Tuning a minibinder for a DUF3081 domain-containing protein

The binder covers a surface of the DUF3081 domain-containing protein from Shewanella colwelliana that runs from the exposed edge of a β-sheet across a patch of aromatic and aliphatic side chains. The 77-residue binder pairs a strand with that edge and lays its first helix over the patch, with its second helix alongside. All structures and binding effects here are predicted, and none comes from a measurement.

Target sequence: METQIKFTKALLAYSRVTHCGEKTARGYQFNDVEVWADFDGYTCYMQSGGVTLTLLFHGKFLLEYDSRDKLKRFIRQLDKLAH

Starting binder sequence: QRYREEGYQPLSPRERIEFLIIWLMAAVERQAEAEGEPYITEEIARRVLERMRKRFGLTEAELERLERVAREKIAAQ

Computed backbone of the complex, before any changes:
Amino acid sequence: METQIKFTKALLAYSRVTHCGEKTARGYQFNDVEVWADFDGYTCYMQSGGVTLTLLFHGKFLLEYDSRDKLKRFIRQLDKLAH
Amino acid sequence: QRYREEGYQPLSPRERIEFLIIWLMAAVERQAEAEGEPYITEEIARRVLERMRKRFGLTEAELERLERVAREKIAAQ
Repeated sequence: METQIKFTKALLAYSRVTHCGEKTARGYQFNDVEVWADFDGYTCYMQSGGVTLTLLFHGKFLLEYDSRDKLKRFIRQLDKLAH
Repeated sequence: QRYREEGYQPLSPRERIEFLIIWLMAAVERQAEAEGEPYITEEIARRVLERMRKRFGLTEAELERLERVAREKIAAQ
């Protein structure tokens, strides 16, 4: 029921997008995953489709999504990117 | 309608350093862009690292790792 985000996996996926992806106006994009950092908020964002994952430096995360199916797809994308 | 979930996971030392590396790379790129520099300079890296040292309370090992990452980034340009 509750979604568990492992920061190790999320941060590895973030790094993969910055290394394999192309620069955008605010960050990097690889396939349909965009990542960017908020310089003043000490925050990282990952977004794909209707899902946004917010990672805060103190270990908080926030997921915003349109449907559980889209969230499941997003989690699979993170898994693939992290490996 | 949009859904929200939140959670908390204490960061491991590895996760902390990975987050710091991500922030470092974003900050040096933004600083170079703001100064109109086509490349990240050693001075830009030094200023960003000092800001991070003050903001995050970096350990000596973390600072050494971040300094290495910055040097590698500059060399790869």

Every edit is to the binder. Each variant is made from, and compared with, the reference: the best design so far, initially the starting sequence.

Do Q1H and R16H together compromise recognition of the target?

Result: Yes, predicted recognition is compromised. R16, in the first helix, lies against target F57, and the shorter histidine does not hold that contact. Position 1 only grazes target D66 with either side chain. Lost reach at position 16 is a plausible cause, but the pair does not isolate it.

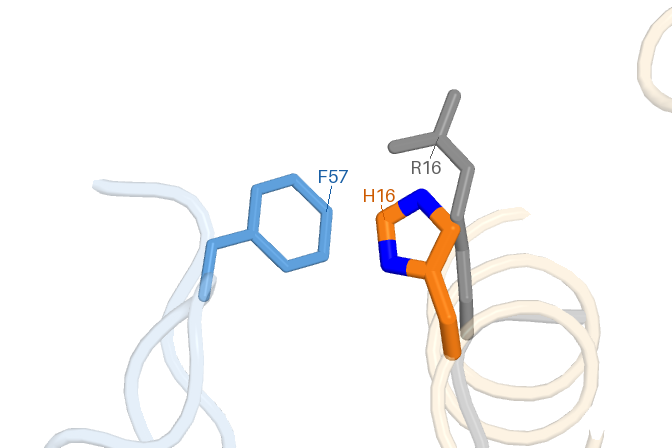
R16H beside target F57, with the old side chain gray, the new one orange and the target's residues blue. Each close-up shows one of several predicted models, with close polar atoms joined by dashes; only those that persist from model to model count as bonds in the text.

How would you characterise the effect of L20K with R30E on binding?

Result: Unfavourable; predicted binding suffers. Both sit in the first helix. K20 still meets target F57 but brings a charge to an aromatic surface, while E30 largely gives up arginine's contact with target F39. Binder R16 also leaves F57. Either edit could be responsible.

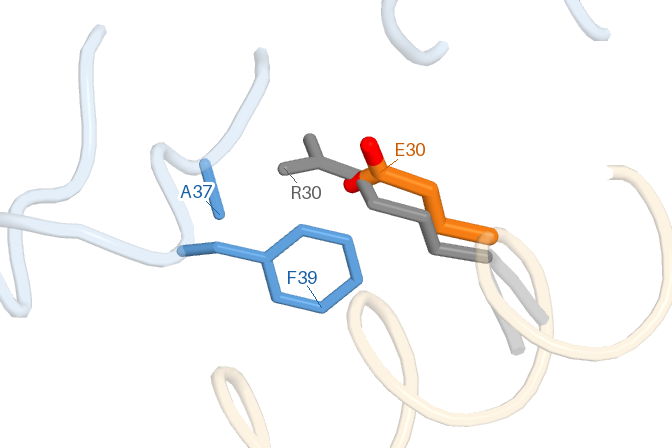
R30E with target A37 and F39.

Does F56Y improve binding, or is it a liability?

Result: Neither; it is neutral in the prediction. F56, in the second helix, rests against target Y42 and F57. Tyrosine keeps F57 and loses Y42, while binder E6 picks up contact with target K60. The site appears to accept an added hydroxyl without rewarding it.

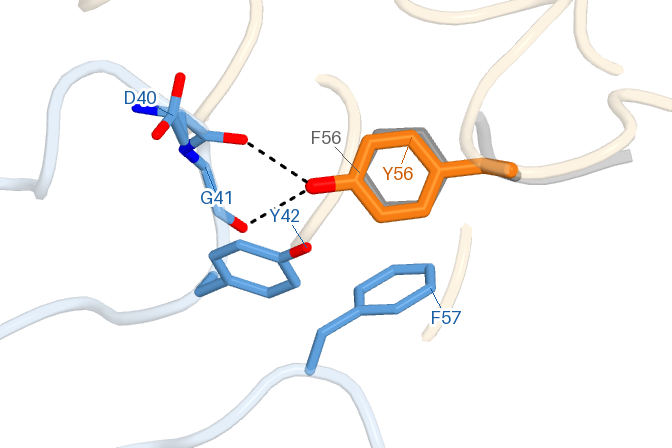
F56Y with target D40, G41, Y42 and F57.

Does R4H compromise recognition of the target?

Result: No, predicted recognition is essentially unaffected. On the binder's strand, R4 touches target L62 and forms a salt bridge with target E64. Histidine stays against E64 but loses both the bridge and L62, and binder E6 again meets target K60. This charge pair seems dispensable.

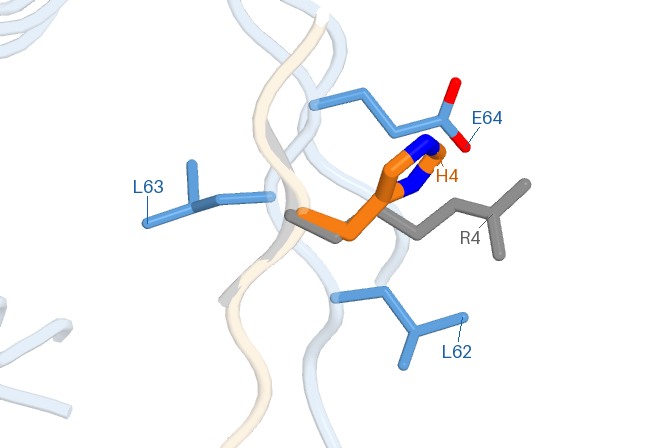
R4H with target L62, L63 and E64.

What effect do R55V and F56L together have on binding?

Result: Neutral; predicted binding is about the same. At the end of the second helix, V55 keeps arginine's contact with target Y42 but cannot make its side-chain hydrogen bond. L56 covers target Y42 and F57 as phenylalanine does. Smaller nonpolar groups seem adequate here, although contacts gained elsewhere may offset a loss.

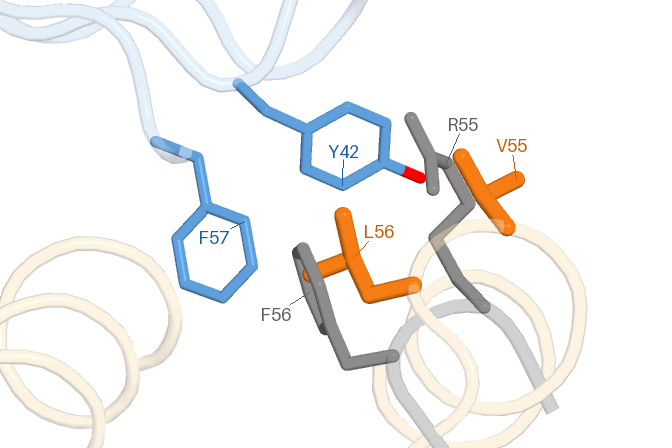
F56L and R55V with target Y42 and F57.

Does E15Q improve binding, or is it a liability?

Result: It is a predicted liability. Near the start of the first helix, E15 nestles against target F7 and T8 and hydrogen-bonds to both the backbone and side chain of T8. Glutamine retains only the side-chain bond. A carboxylate, with both oxygens able to accept hydrogen bonds, probably suits this spot better than a neutral amide.

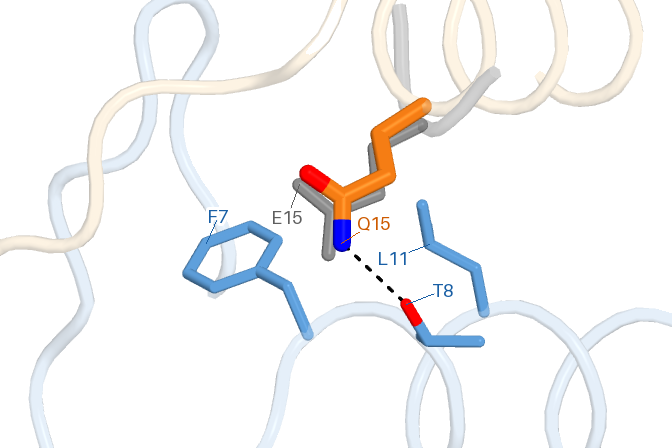
E15Q with target F7, T8 and L11.

Do Q31E and R55K together compromise recognition?

Result: No, predicted recognition improves, and this variant becomes the reference. Position 31, in the first helix, stays clear of the target before and after. K55 remains against target Y42, trading arginine's hydrogen bond for backbone-mediated ones with target G41 and Y42. Binder F19 also reaches target Y42 and T43. The contacts point toward lysine, but neither edit is tested alone.

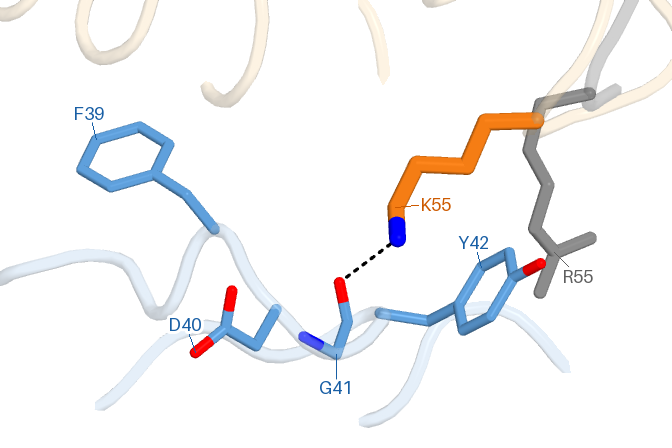
R55K with target F39, D40, G41 and Y42.

How would you characterise the effect of E18A?

Result: Unfavourable; binding is predicted to suffer. In the first helix, E18 only brushes target L11, and alanine actually settles against it. Elsewhere, binder R4, F19 and K55 lose contacts with target E64, Y42 and G41 respectively. The local contact does not explain the decline, which may reflect a shift in how the binder sits.

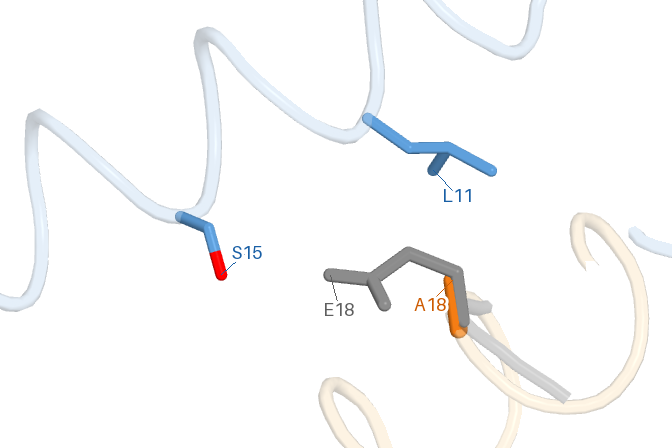
E18A with target L11 and S15.

Does F19V improve binding, or is it a liability?

Result: It is a severe liability in the prediction. From the first helix, F19 reaches into a pocket lined by target L11, Y42, T43, C44, L55, L56 and F57. Valine touches only L11. It is still hydrophobic, but probably far too short to fill the space the ring occupies.

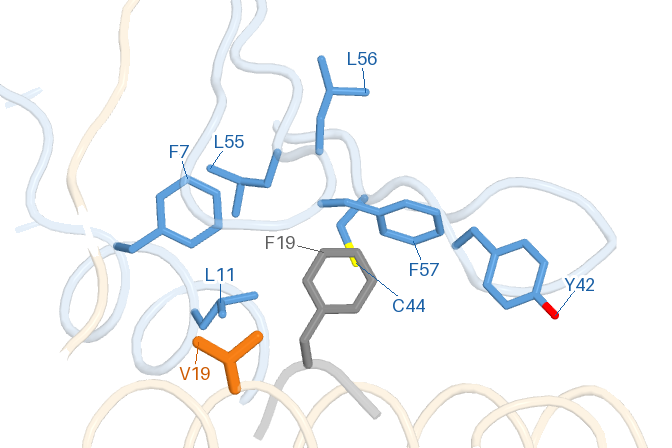
F19V with target F7, L11, Y42, C44, L55, L56 and F57.

Do Y3Q and E33A together compromise recognition?

Result: Yes, predicted recognition is compromised. On the strand, Q3 keeps tyrosine's backbone pairing and contact with target Y65 but no longer covers target D66 and S67. In the first helix, A33 gives up glutamate's salt bridge to target K23. Binder F19 also loses target Y42 and T43. This variant alone cannot apportion the cost.

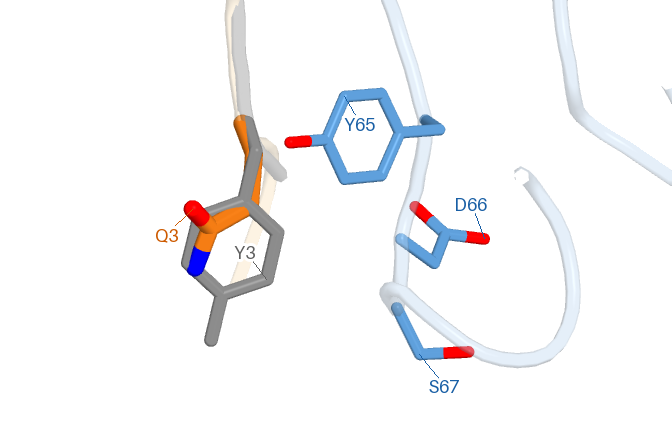
Y3Q with target Y65, D66 and S67.

What effect does E5L have on binding?

Result: Unfavourable; predicted binding suffers. E5, on the strand, hydrogen-bonds to target T3 and Y65 and forms a salt bridge with target R68. Leucine preserves the backbone pairing with target L63 and leans on that residue, but abandons the polar network. That network apparently outweighs any repulsion between glutamate and nearby target E2.

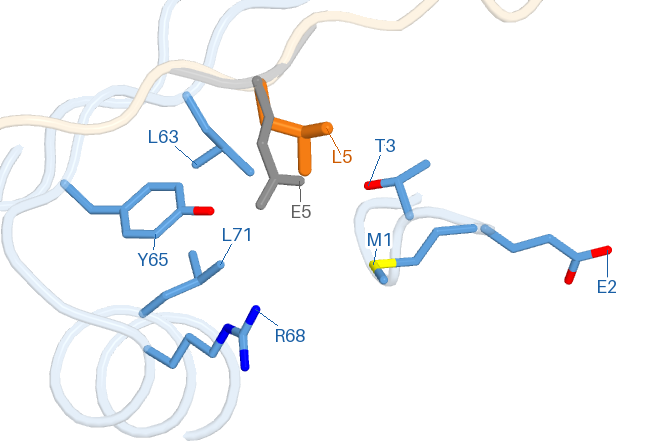
E5L with target M1, E2, T3, L63, Y65, R68 and L71.

Does Y3Q on its own improve binding, or is it a liability?

Result: Neither; it is predicted to be neutral. Glutamine loses target D66 and S67, keeps the backbone pairing with target Y65 and adds a hydrogen bond to it. The earlier decline with Y3Q and E33A therefore more likely stems from E33A and its lost salt bridge, or from the combination.

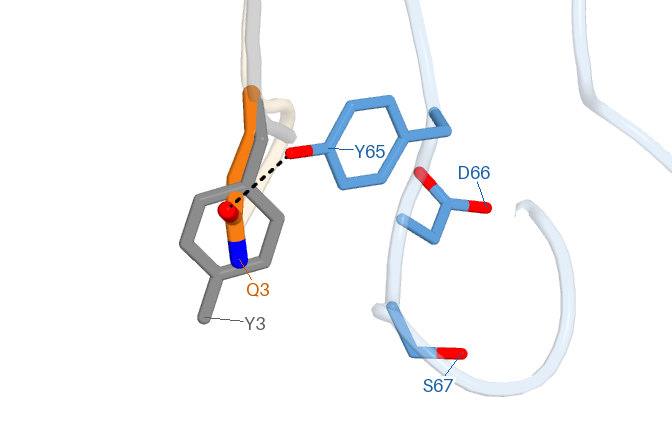
Y3Q with target Y65, D66 and S67.

Does L20I compromise recognition of the target?

Result: Yes, modelled recognition is compromised. Both isomers touch target F57 from the first helix, so the contacts offer no explanation. Isoleucine branches closer to the backbone, which may suit the helix or the fit against the ring less well.

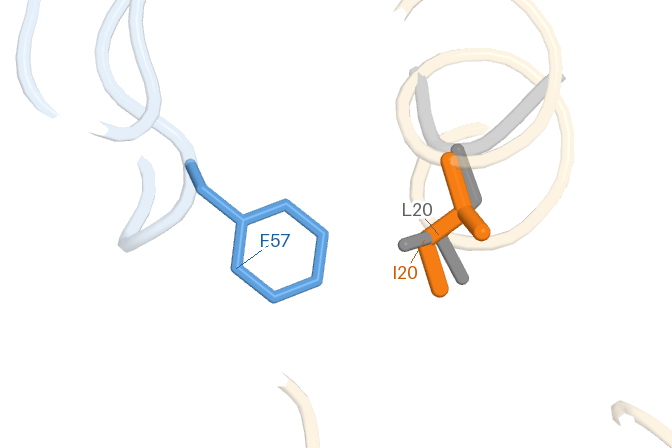
L20I beside target F57.

How would you characterise the effect of Y3L with R16Q?

Result: Strongly unfavourable; predicted binding suffers greatly. L3 keeps the strand paired with target Y65 but loses target D66 and S67. Q16, like histidine before it, fails to hold target F57. Binder F19 and K55 also lose target Y42 and G41 respectively. Since position 3 tolerates glutamine, suspicion falls on position 16, though leucine's share is unknown.

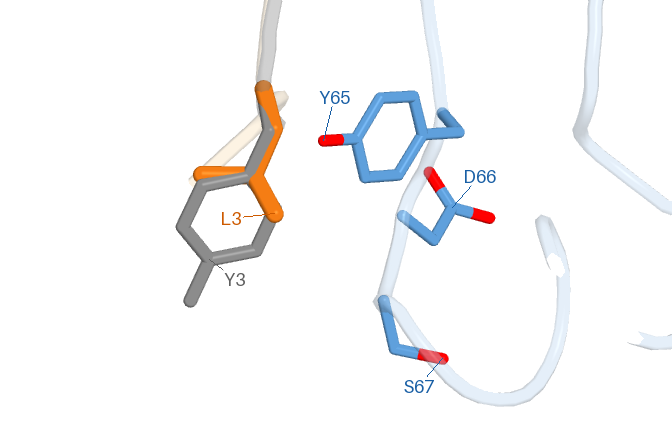
Y3L with target Y65, D66 and S67.

Does W23L improve binding, or is it a liability?

Result: It improves predicted binding, and this variant becomes the reference. In the first helix, W23 touches only target F39, whereas leucine meets both F39 and Y42. Binder R51 and M52, in the second helix, now reach F39 as binder A26 and R30 let go of it. Removing the bulky indole may let that target ring settle closer to the second helix.

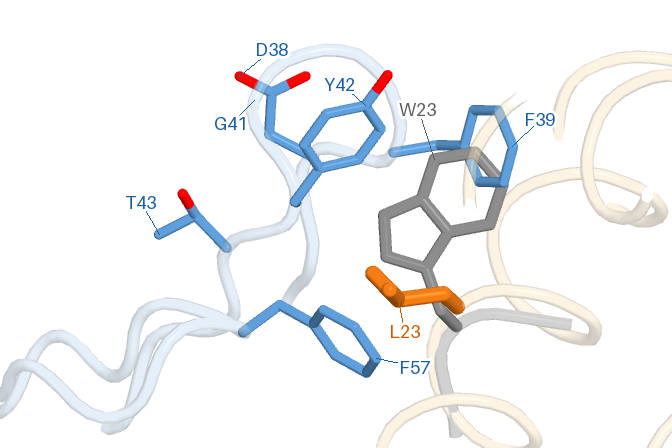
W23L with target D38, F39, G41, Y42, T43 and F57.

Does Y3H compromise recognition of the target?

Result: No, predicted recognition is about the same. Histidine loses target D66 but retains the contact and backbone pairing with target Y65. As with glutamine, the strand pairing seems to matter more than tyrosine's extra reach.

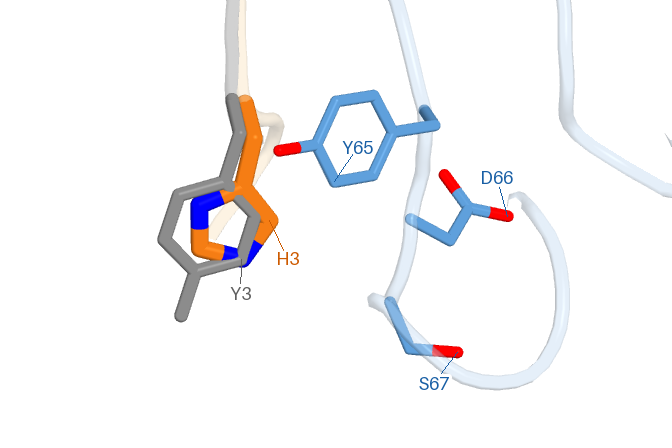
Y3H with target Y65, D66 and S67.

What effect do E50R and F56Y together have on binding?

Result: Neutral; predicted binding is little changed. Position 50, in the second helix, makes no lasting contact with the target with either charge. Y56 keeps phenylalanine's contacts with target F39, Y42 and F57 and adds a hydrogen bond to the backbone of F39, while binder L23 loses Y42. The extra bond brings no evident net gain.

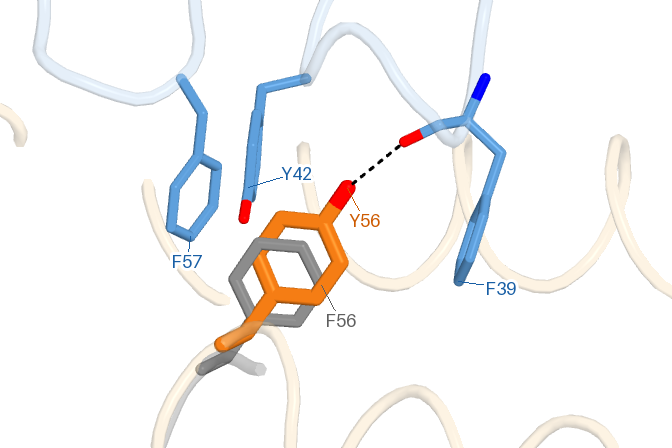
F56Y with target F39, Y42 and F57.

Does G57R improve binding, or is it a liability?

Result: Neither; the prediction is neutral. Binder position 57 lies in the loop after the second helix, and neither glycine nor arginine engages the target there. The added charge probably faces solvent.

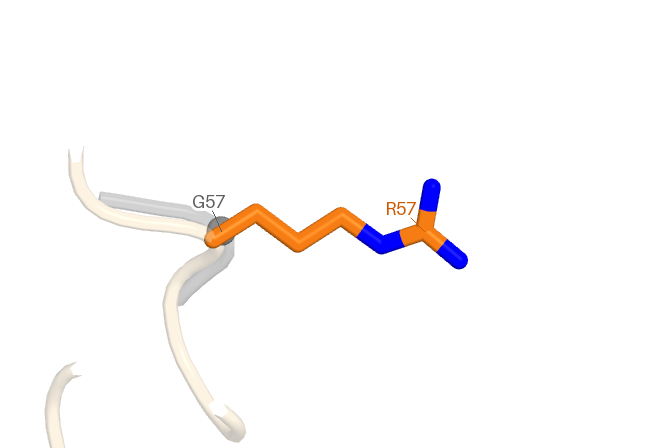
G57R, with no target residue close enough to be drawn.

Does Y8E compromise recognition of the target?

Result: No, predicted recognition is essentially unaffected. At the end of the strand, Y8 lies over target H58 and G59. Glutamate touches target K60 instead, and binder R4 loses its salt bridge to target E64. An aromatic ring appears optional here.

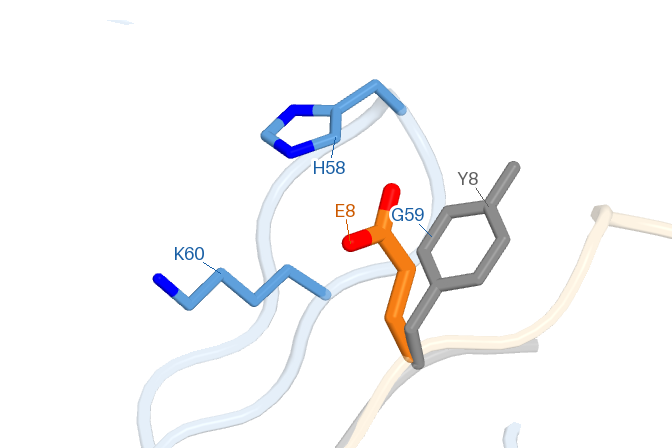
Y8E with target H58, G59 and K60.

The best design overall carries W23L, Q31E and R55K. It is predicted to bind far better than the starting design, and its interface is modelled with confidence.

Final binder sequence: QRYREEGYQPLSPRERIEFLIILLMAAVEREAEAEGEPYITEEIARRVLERMRKKFGLTEAELERLERVAREKIAAQ

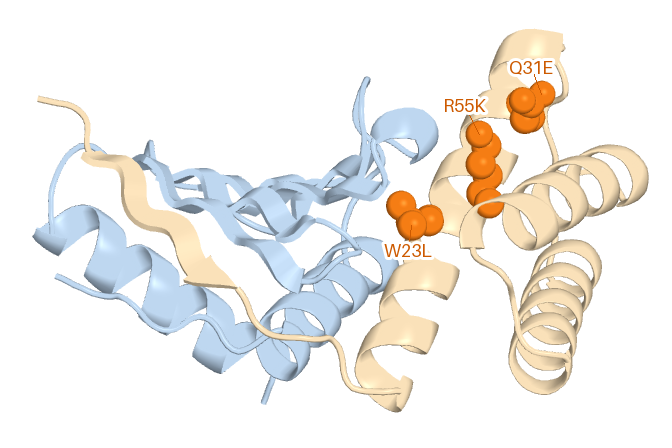
The whole final complex, with the target pale blue, the binder pale orange and the side chains that differ from the start as orange spheres.

What does this target want from a binder? The predictions favour a strand paired with target F61, L63 and Y65, and a first helix that fills the adjoining hydrophobic pocket with a large ring at binder position 19. They favour leucine over isoleucine at 20, beside target F57, and leucine over tryptophan at 23, against target F39 and Y42. Arginine at 16 and lysine at 55, the latter with glutamate at 31, are also preferred, though that evidence comes only from paired edits.

Around this core, the predictions favour glutamate at binder position 5 for target T3, Y65 and R68, and at 15 for target T8. Glutamate is also preferred at 18, for unclear reasons, and probably at 33, near target K23. Binder positions 3, 4, 8, 50, 56 and 57 leave some room for change. The moves to avoid, on these predictions, are shrinking binder F19, removing those carboxylates and probably shortening binder R16.